# Nanobody replacements against a Halorubrum HTH domain-containing protein

Target, an HTH domain-containing protein from Halorubrum: MSDTRQNFLTVLTSIAVWTEEQRRGFTVSELAEHTYGVSERTVRRCVRDLQQDGFVKKREDGLYYPLMTIQPSIFHP

Starting nanobody, numbered sequentially along its chain: QVQLQESGGGLVQAGGSLRLSCAASGSIDNSYVSTWYRQAPGKQREWVATMFDDGSIKYASSVEGRFTLSRDNAKNTVYLQMNSLKPEDTAVYYCNLLYGRTAYWGQGTQVTVSS

Predicted starting complex, target first:
């Protein structure tokens, strides 16, 4: 029962949702608006940690992009 | 490597119950985070509930007390028991699994609650 781990995994899940829905990179502010139950300050900290751990990368356009794989089910057209 | 199959959706009268399943097949153990989302026509996708890999669970306030997540580790299947259903619960429900560095999505299952 660790809020830190739960917040980390919640933010990671929100990135997967953002990527499928918006199909572009995100700012911390944008992701925070889509991350239920986690403050923007905490989202910012999580995104920093996710980049250090190789789950996201900030590109030259100033947006973060996932380095994790996001796959639909075999039934998704 | 991992495929998700949602099932259990359908048409039910208000006050009724449904149990959704999200079955994972392929090379996977039980160290995953599972999340249900729902999306009604013309609305943004809404978070419903998450079961973390340590078994702890969080619910959206709109479903807490009515919906219950559970897991069968032998079948790599997560269940969403939906009780006291309301027309507002009408949506396509889909599951997400986060396993290692990969997020997997199901194709969704329709839940329709008639008044």
């Amino acid at each position: 029962m660790s809020d830190t781990r739960q917040n980390f995994l919640t933010v990671l899940t929100s990135i997967a949702v953002w990527t499928e829905e918006q199909r572009r990179g995100f700012t911390v502010s944008e992701l925070a608006e889509h991350t239920y139950g986690v403050s923007e300050r905490t989202v910012r900290r999580c995104v920093r940690d996710l980049q250090q751990d190789g789950f996201v990368k900030k590109r030259e356009d100033g947006l973060y992009y996932p380095l994790m794989t996001i796959q639909p089910s075999i039934f998704h057209p | 490597q991992v495929q998700l199959q949602e099932s259990g959706g359908g048409l039910v009268q208000a006050g009724g119950s449904l149990r959704l399943s999200c079955a994972a097949s392929g090379s996977i153990d039980n160290s995953y985070v599972s999340t249900w989302y729902r999306q009604a026509p013309g609305k943004q996708r809404e978070w419903v509930a998450t079961m973390f890999d340590d078994g702890s669970i969080k619910y959206a306030s709109s479903v807490e007390g009515r919906f219950t997540l559970s897991r069968d580790n032998a079948k790599n299947t997560v269940y969403l028991q939906m009780n006291s259903l309301k027309p507002e619960d009408t949506a396509v429900y889909y599951c997400n699994l986060l396993y290692g560095r990969t997020a997997y999505w199901g194709q969704g299952t329709q839940v329709t609650v008639s008044s």

All structures and binding effects here are computed predictions, which only experiments could confirm.

## Round 1

Were the binder to carry V33I+D54E, how would it fare relative to the starting design?

Result: It is predicted to fare far worse, so the start remains the working design, on which each round builds until a variant beats it. Binder V33 in CDR1 rests against target L9, while D54 in CDR2 only grazes target M1. The variant cannot be placed reliably on the target, so crowding by the longer side chains is only a guess.

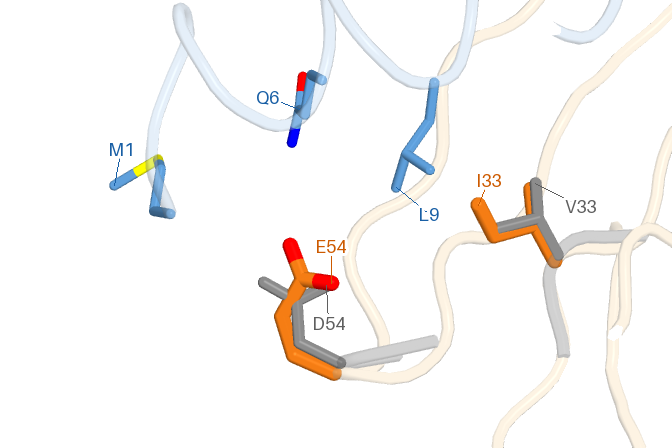
V33I+D54E beside target M1, Q6 and L9, with old side chains gray, new ones orange and target residues blue. The close-ups each come from a single predicted structure, whose polar contacts are dashed; the text follows the consensus of the predictions, so the two can differ.

## Round 2

Suppose A103P+Y104I were introduced. What would happen to binding?

Result: It is expected to weaken greatly. In CDR3, A103 forms backbone-to-backbone hydrogen bonds with target T69 and Q71, and Y104 lies against Q71. No dependable complex emerges for the variant. Proline lacks a backbone NH and could disrupt this strand-like pairing.

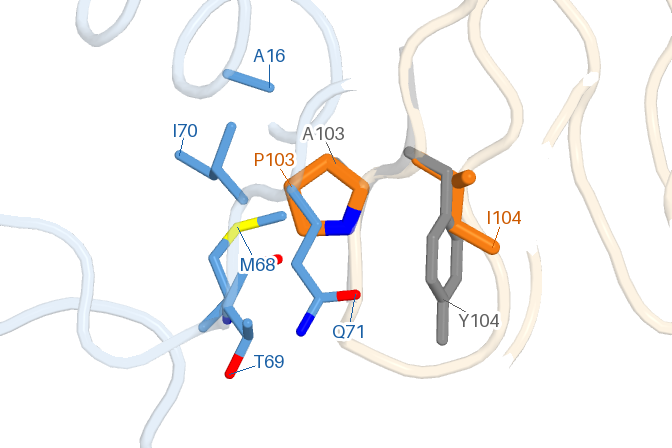
A103P+Y104I near target T69, I70 and Q71.

## Round 3

How would you describe the impact of F52V+D53G on binding?

Result: Strongly negative, by prediction. In CDR2, F52 leans on target Q6 and L9, and binder D53 forms a salt bridge with target R5. The new contacts are uncertain, but valine offers less packing surface and glycine has no charge, so either loss could matter.

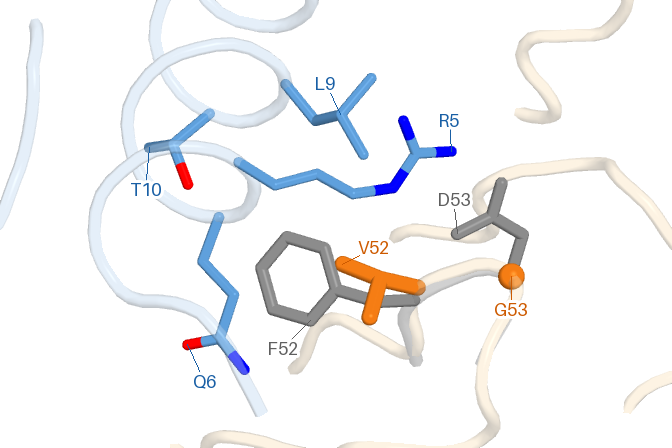
F52V+D53G beside target R5, Q6 and L9.

## Round 4

Were the binder to carry N96Y+A103E, how would it compare with the working design?

Result: Its predicted binding is far worse. In CDR3, N96 just brushes target T13, and A103 pairs with the target backbone. The variant has no trustworthy placement. Tyrosine may be too bulky, or glutamate may bring a charge too close to nonpolar target A16 and I70.

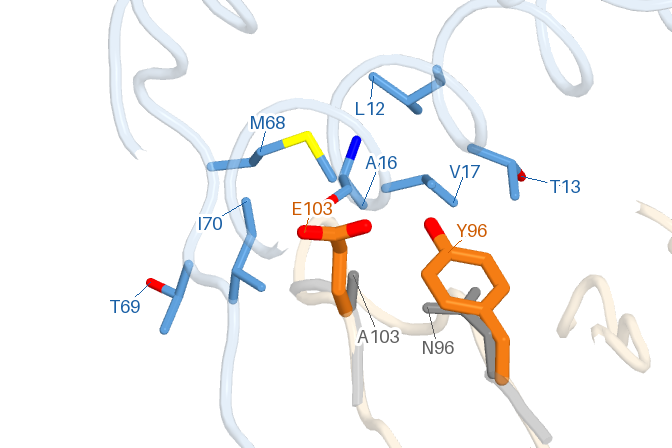
N96Y+A103E near target T13, A16, V17 and I70.

## Round 5

Suppose the binder received I57K+A103F. How would binding change?

Result: It is predicted to weaken. I57 in CDR2 has no lasting contact with the target, whereas A103 bonds to the backbone of target T69 and Q71. The pair adds a charge and a large ring, but the modelled complex is too uncertain to implicate either.

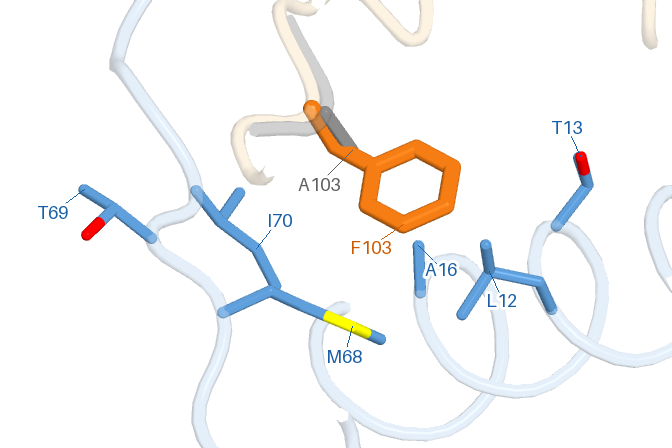
A103F beside target A16, T69 and I70.

## Round 6

What impact would D53A+A103H have on binding?

Result: A large negative one is predicted. Alanine cannot keep the salt bridge from binder D53 to target R5, and histidine puts a polar ring where CDR3 pairs with target T69 and Q71. Either could contribute, though the variant's contacts remain unresolved.

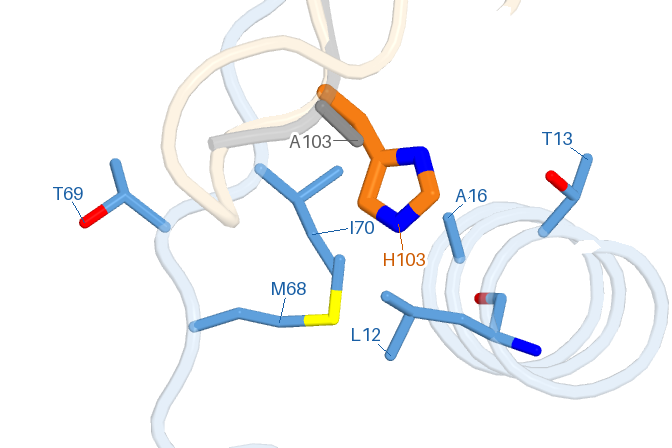
A103H beside target A16, T69 and I70.

## Round 7

Were the binder to carry T102Q+Y104H, how would it fare?

Result: Far worse than the working design, by prediction. Binder T102 and Y104 flank the paired backbone of CDR3, resting on target T69 and Q71 respectively. Changing both may unsettle that stretch, but there is no reliable structure to check this against.

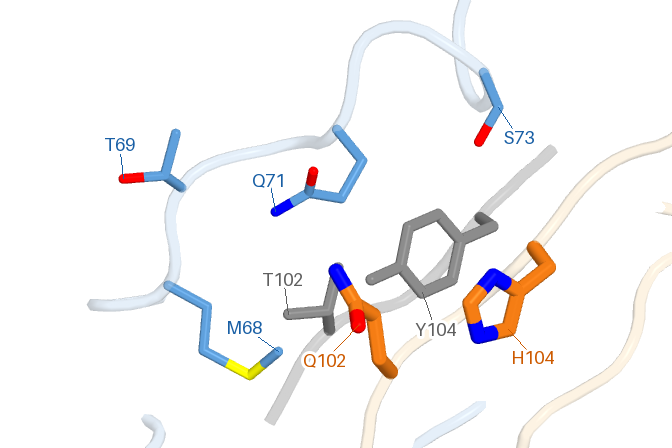
T102Q+Y104H near target T69, Q71 and S73.

## Round 8

Suppose F52Y+Y104K were introduced. What would happen to binding?

Result: Little change is predicted, and the pair is not kept. Binder Y52 preserves the ring's packing against target Q6 and L9 and adds a hydrogen bond to T10. Binder K104 lies along target Q71, as tyrosine does. The preserved packing may explain the tolerance, while the extra bond brings the pair no evident net gain.

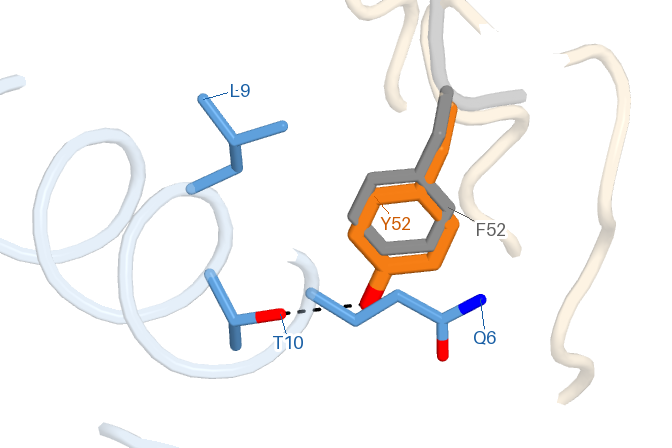
F52Y beside target Q6, L9 and T10.

## Round 9

How would you describe the impact of V33M+D54M?

Result: The computed effect is strongly negative. Long, flexible methionines replace the compact valine against target L9 and the aspartate near target M1, and no convincing complex results. As in round 1, extra length may fit poorly, but the two positions again change together.

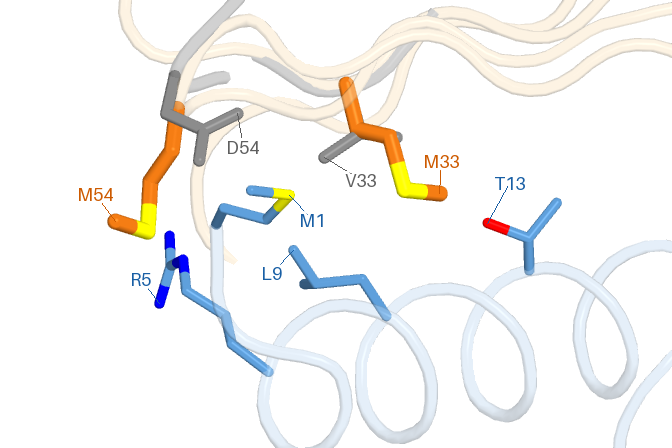
V33M+D54M near target M1, R5, L9 and T13.

## Round 10

Were the binder to carry L98N+R101K, how would it compare with the working design?

Result: It is expected to bind far worse. In CDR3, L98 makes a hydrophobic contact with target L12. Binder R101 hydrogen bonds to the backbone of target D53 and G54, lies against F55 and pairs its own backbone with T69. The new arrangement is unclear, but asparagine probably suits a leucine neighbor poorly, and lysine cannot match arginine's spread of hydrogen bond donors.

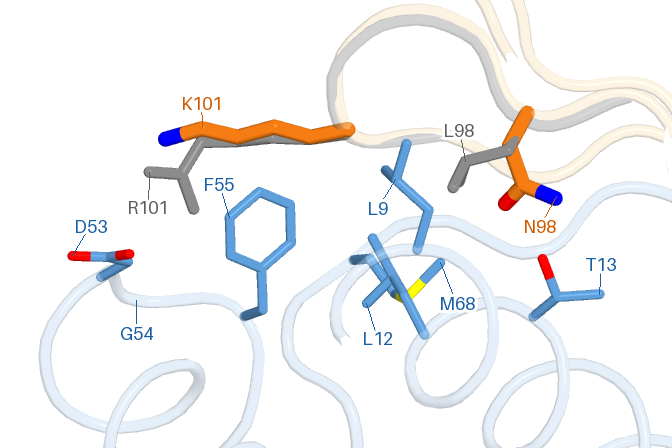
L98N+R101K beside target L12, D53, G54 and F55.

## Round 11

Suppose R101V+A103F were introduced. How would binding respond?

Result: It is predicted to weaken sharply. Both positions pair with the target backbone around T69, and the variant finds no dependable fit. Valine cannot make arginine's side-chain hydrogen bonds to target D53 and G54, a plausible cost whatever the phenylalanine does.

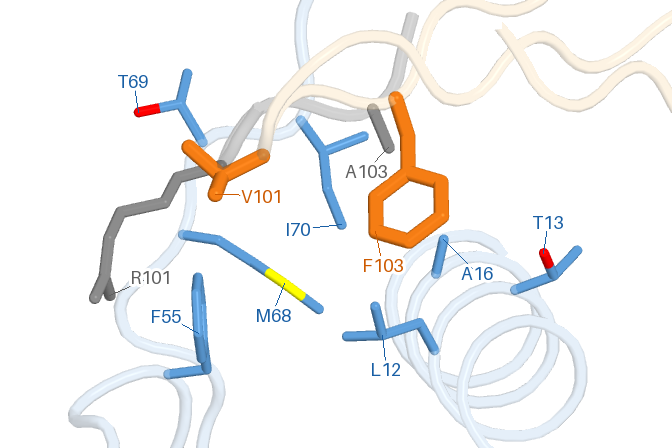
R101V+A103F near target A16, F55, T69 and I70.

## Round 12

What impact would D29S+A103F have on binding?

Result: A strongly negative one, by prediction. D29 in CDR1 makes no persistent target contact, and whether F103 keeps alanine's backbone bonds to target T69 and Q71 cannot be told from the uncertain model. The contacts do not explain this loss.

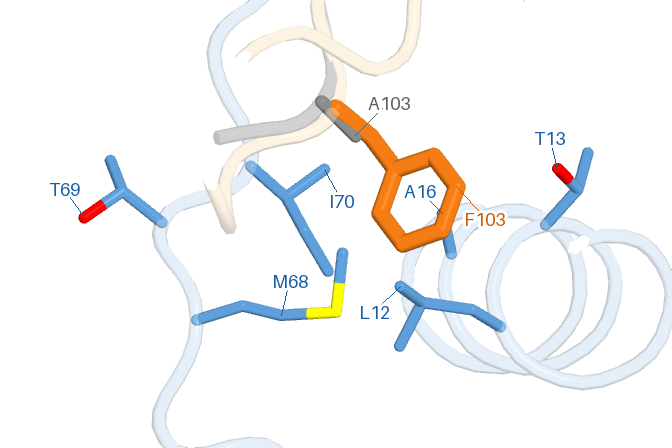
A103F near target L12, T13, A16 and I70.

## Round 13

Were the binder to carry A103F+Y104V, how would it fare?

Result: It is predicted to bind better, and becomes the working design. Binder F103 keeps the backbone bonds to target T69 and Q71 and adds packing against A16, V17 and I70, a nonpolar patch well suited to a phenyl ring. Binder V104 still rests on target Q71.

A103F also appears in the losses of rounds 5, 11 and 12, all of which retain Y104. The ring may need a smaller neighbor, or its partners in those rounds may be harmful. The credit therefore belongs to the pair.

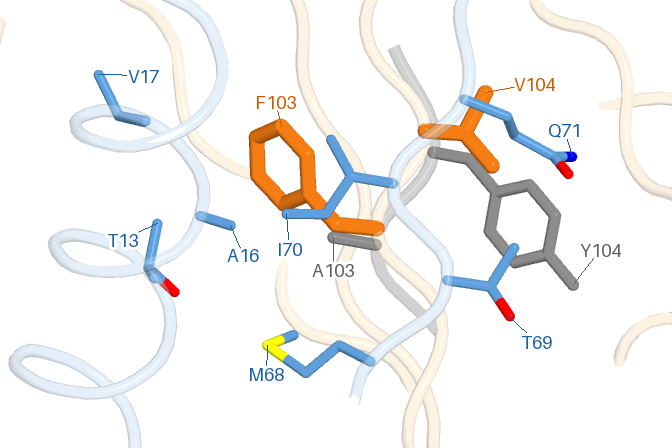
A103F+Y104V beside target A16, V17, I70 and Q71.

## Round 14

Suppose S56L+R101Q were added to this working design. What would happen to binding?

Result: A steep drop is predicted, with no reliable placement. S56 in CDR2 hydrogen bonds to target Q6, which a leucine side chain cannot do. Glutamine, shorter than arginine and uncharged, may also hold the backbone of target D53 and G54 less well.

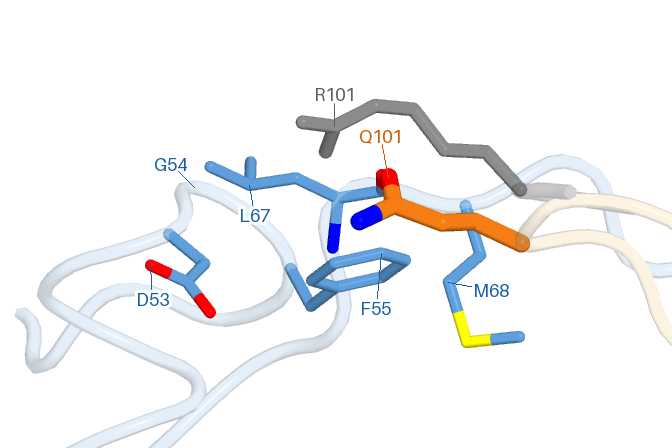
R101Q beside target D53, G54 and F55.

## Round 15

How would you describe the impact of D54Y+R101F?

Result: Strongly negative, as modelled. In the working design, binder D54 now touches target M1 and hydrogen bonds to its backbone. The variant's contacts are undetermined. Tyrosine may disturb that site, and although phenylalanine could lie against target F55, its ring cannot replace arginine's hydrogen bonds.

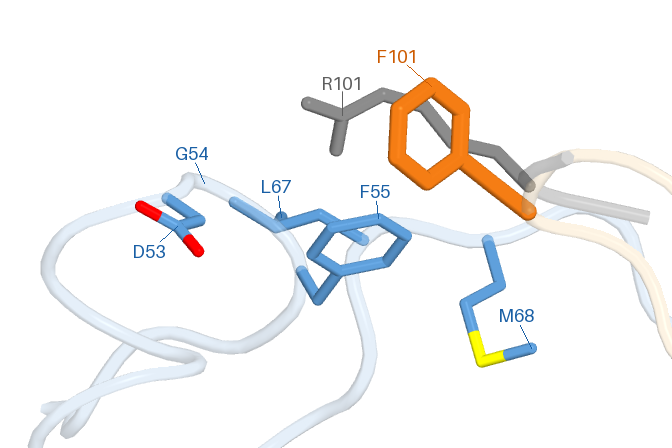
R101F beside target D53, G54 and F55.

## Round 16

Were the binder to carry T35S+I57P, how would it compare with the working design?

Result: Its predicted binding is better, and both replacements are carried forward. Position 35 in CDR1 only grazes target T13 as either residue, and position 57 in CDR2 has no steady target contact before or after. Binder S56 even loses its hydrogen bond to target Q6, and binder T102 its packing against target T69. The contacts do not explain the gain, though proline might stiffen CDR2 in a useful shape.

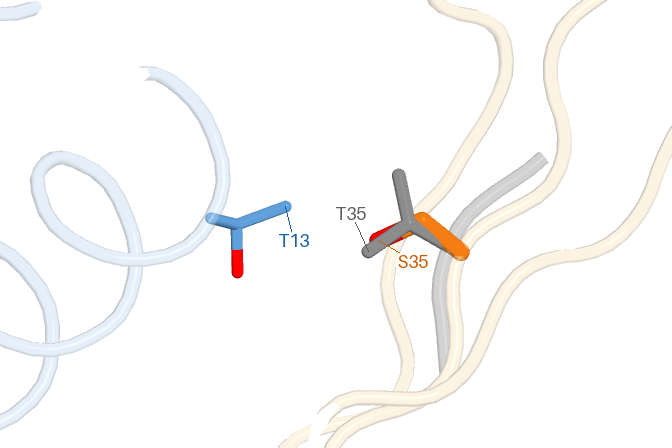
T35S beside target T13.

## Round 17

Suppose F52Y+N96I were introduced. How would binding change?

Result: It is expected to weaken greatly. Binder F52 lies against target M1, Q6 and L9, whereas Y52 rests on R5 and hydrogen bonds to Q6. Binder position 96 trades faint contact with target T13 and V17 for faint contact with L9 and T13.

The framework contacts shift too. Binder Y37 moves from target V17 to T10 and T13, binder R45 swaps its salt bridge with target E20 for packing against V17, and binder W47 leaves target Y36. Since F52Y is tolerated in round 8, N96I is the likelier cause, though the backgrounds differ.

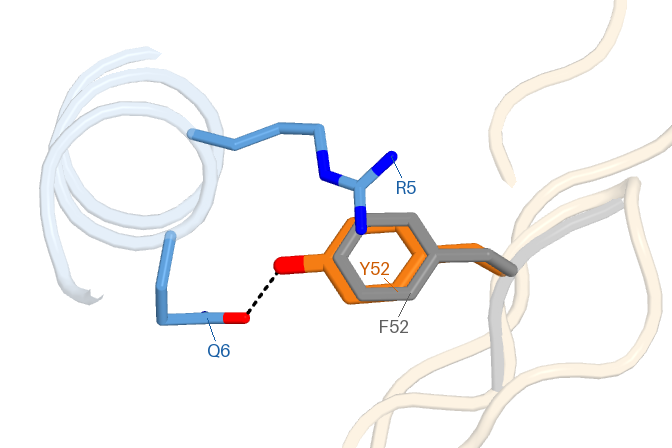
F52Y beside target R5 and Q6.

## Round 18

What impact would N96I+R101K have on binding?

Result: A large negative one is predicted, so the working design stands. Binder K101 keeps the hydrogen bonds to target D53 and T69 and lies against G54, F55 and M68, but loses the bond to G54. Binder I96 now presses on target L9, and F103 gains contact with target T13.

The same framework contacts vanish as in round 17: those of binder Y37, R45 and W47 with target V17, E20 and Y36. This suggests that the shared N96I shifts how the nanobody sits, although it is never tested alone.

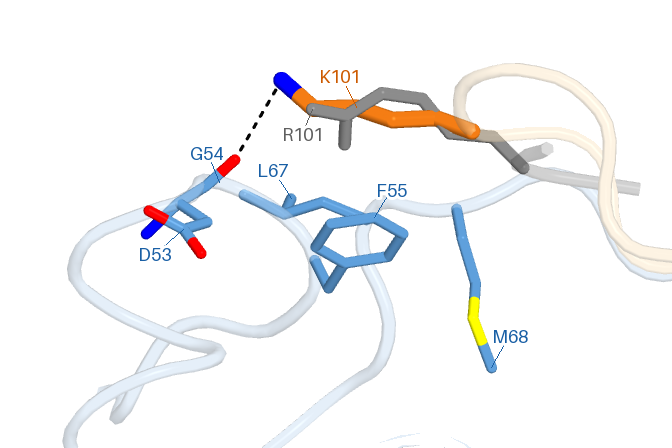
R101K beside target D53, G54, F55 and M68.

## The resulting design

The best design carries T35S+I57P+A103F+Y104V. It is predicted to bind far better than the start, and its interface is modelled with confidence.

Final sequence: QVQLQESGGGLVQAGGSLRLSCAASGSIDNSYVSSWYRQAPGKQREWVATMFDDGSPKYASSVEGRFTLSRDNAKNTVYLQMNSLKPEDTAVYYCNLLYGRTFVWGQGTQVTVSS

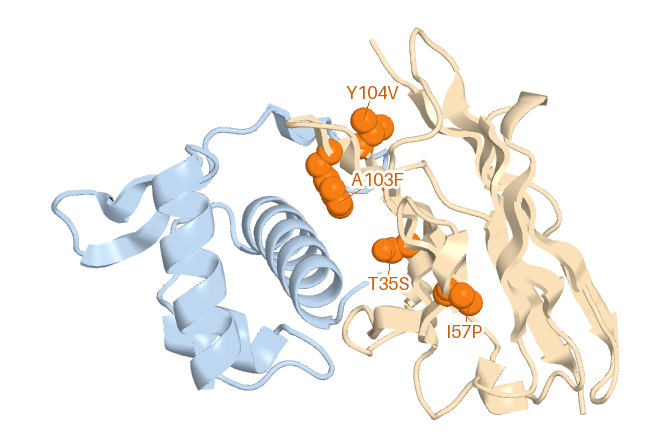
The whole final complex, with the target pale blue, the binder pale orange and the side chains of T35S+I57P+A103F+Y104V as orange spheres.

## What this target wants from a binder

The predictions favor a CDR3 whose backbone pairs with target T69 and Q71. They favor phenylalanine at binder 103, covering target A16, V17 and I70, in combination with valine at 104. Arginine at 101 reaches the backbone of target D53 and G54, and every pair that replaces it fares far worse. Hydrophobic L98 meets target L12.

In the other loops, the favored binder has compact V33 against target L9, an aromatic ring at 52 against target Q6 and L9, and aspartates at 53 and 54 for target R5 and M1. S35 and P57 are favored together, for reasons the contacts leave open. The framework carries part of the interface as well: aromatic Y37, W47, Y94 and W105 collectively cover target V17, Y36 and F75, while positively charged R45 pairs with target E20 and E21.

Because all replacements come in pairs, each warning is tentative. The predictions argue against longer side chains at binder 33 and 54, removing the charge at 53, tyrosine or isoleucine at 96, asparagine at 98, and proline, glutamate or histidine at 103. They also disfavor gaining local contacts at the cost of the framework's fit.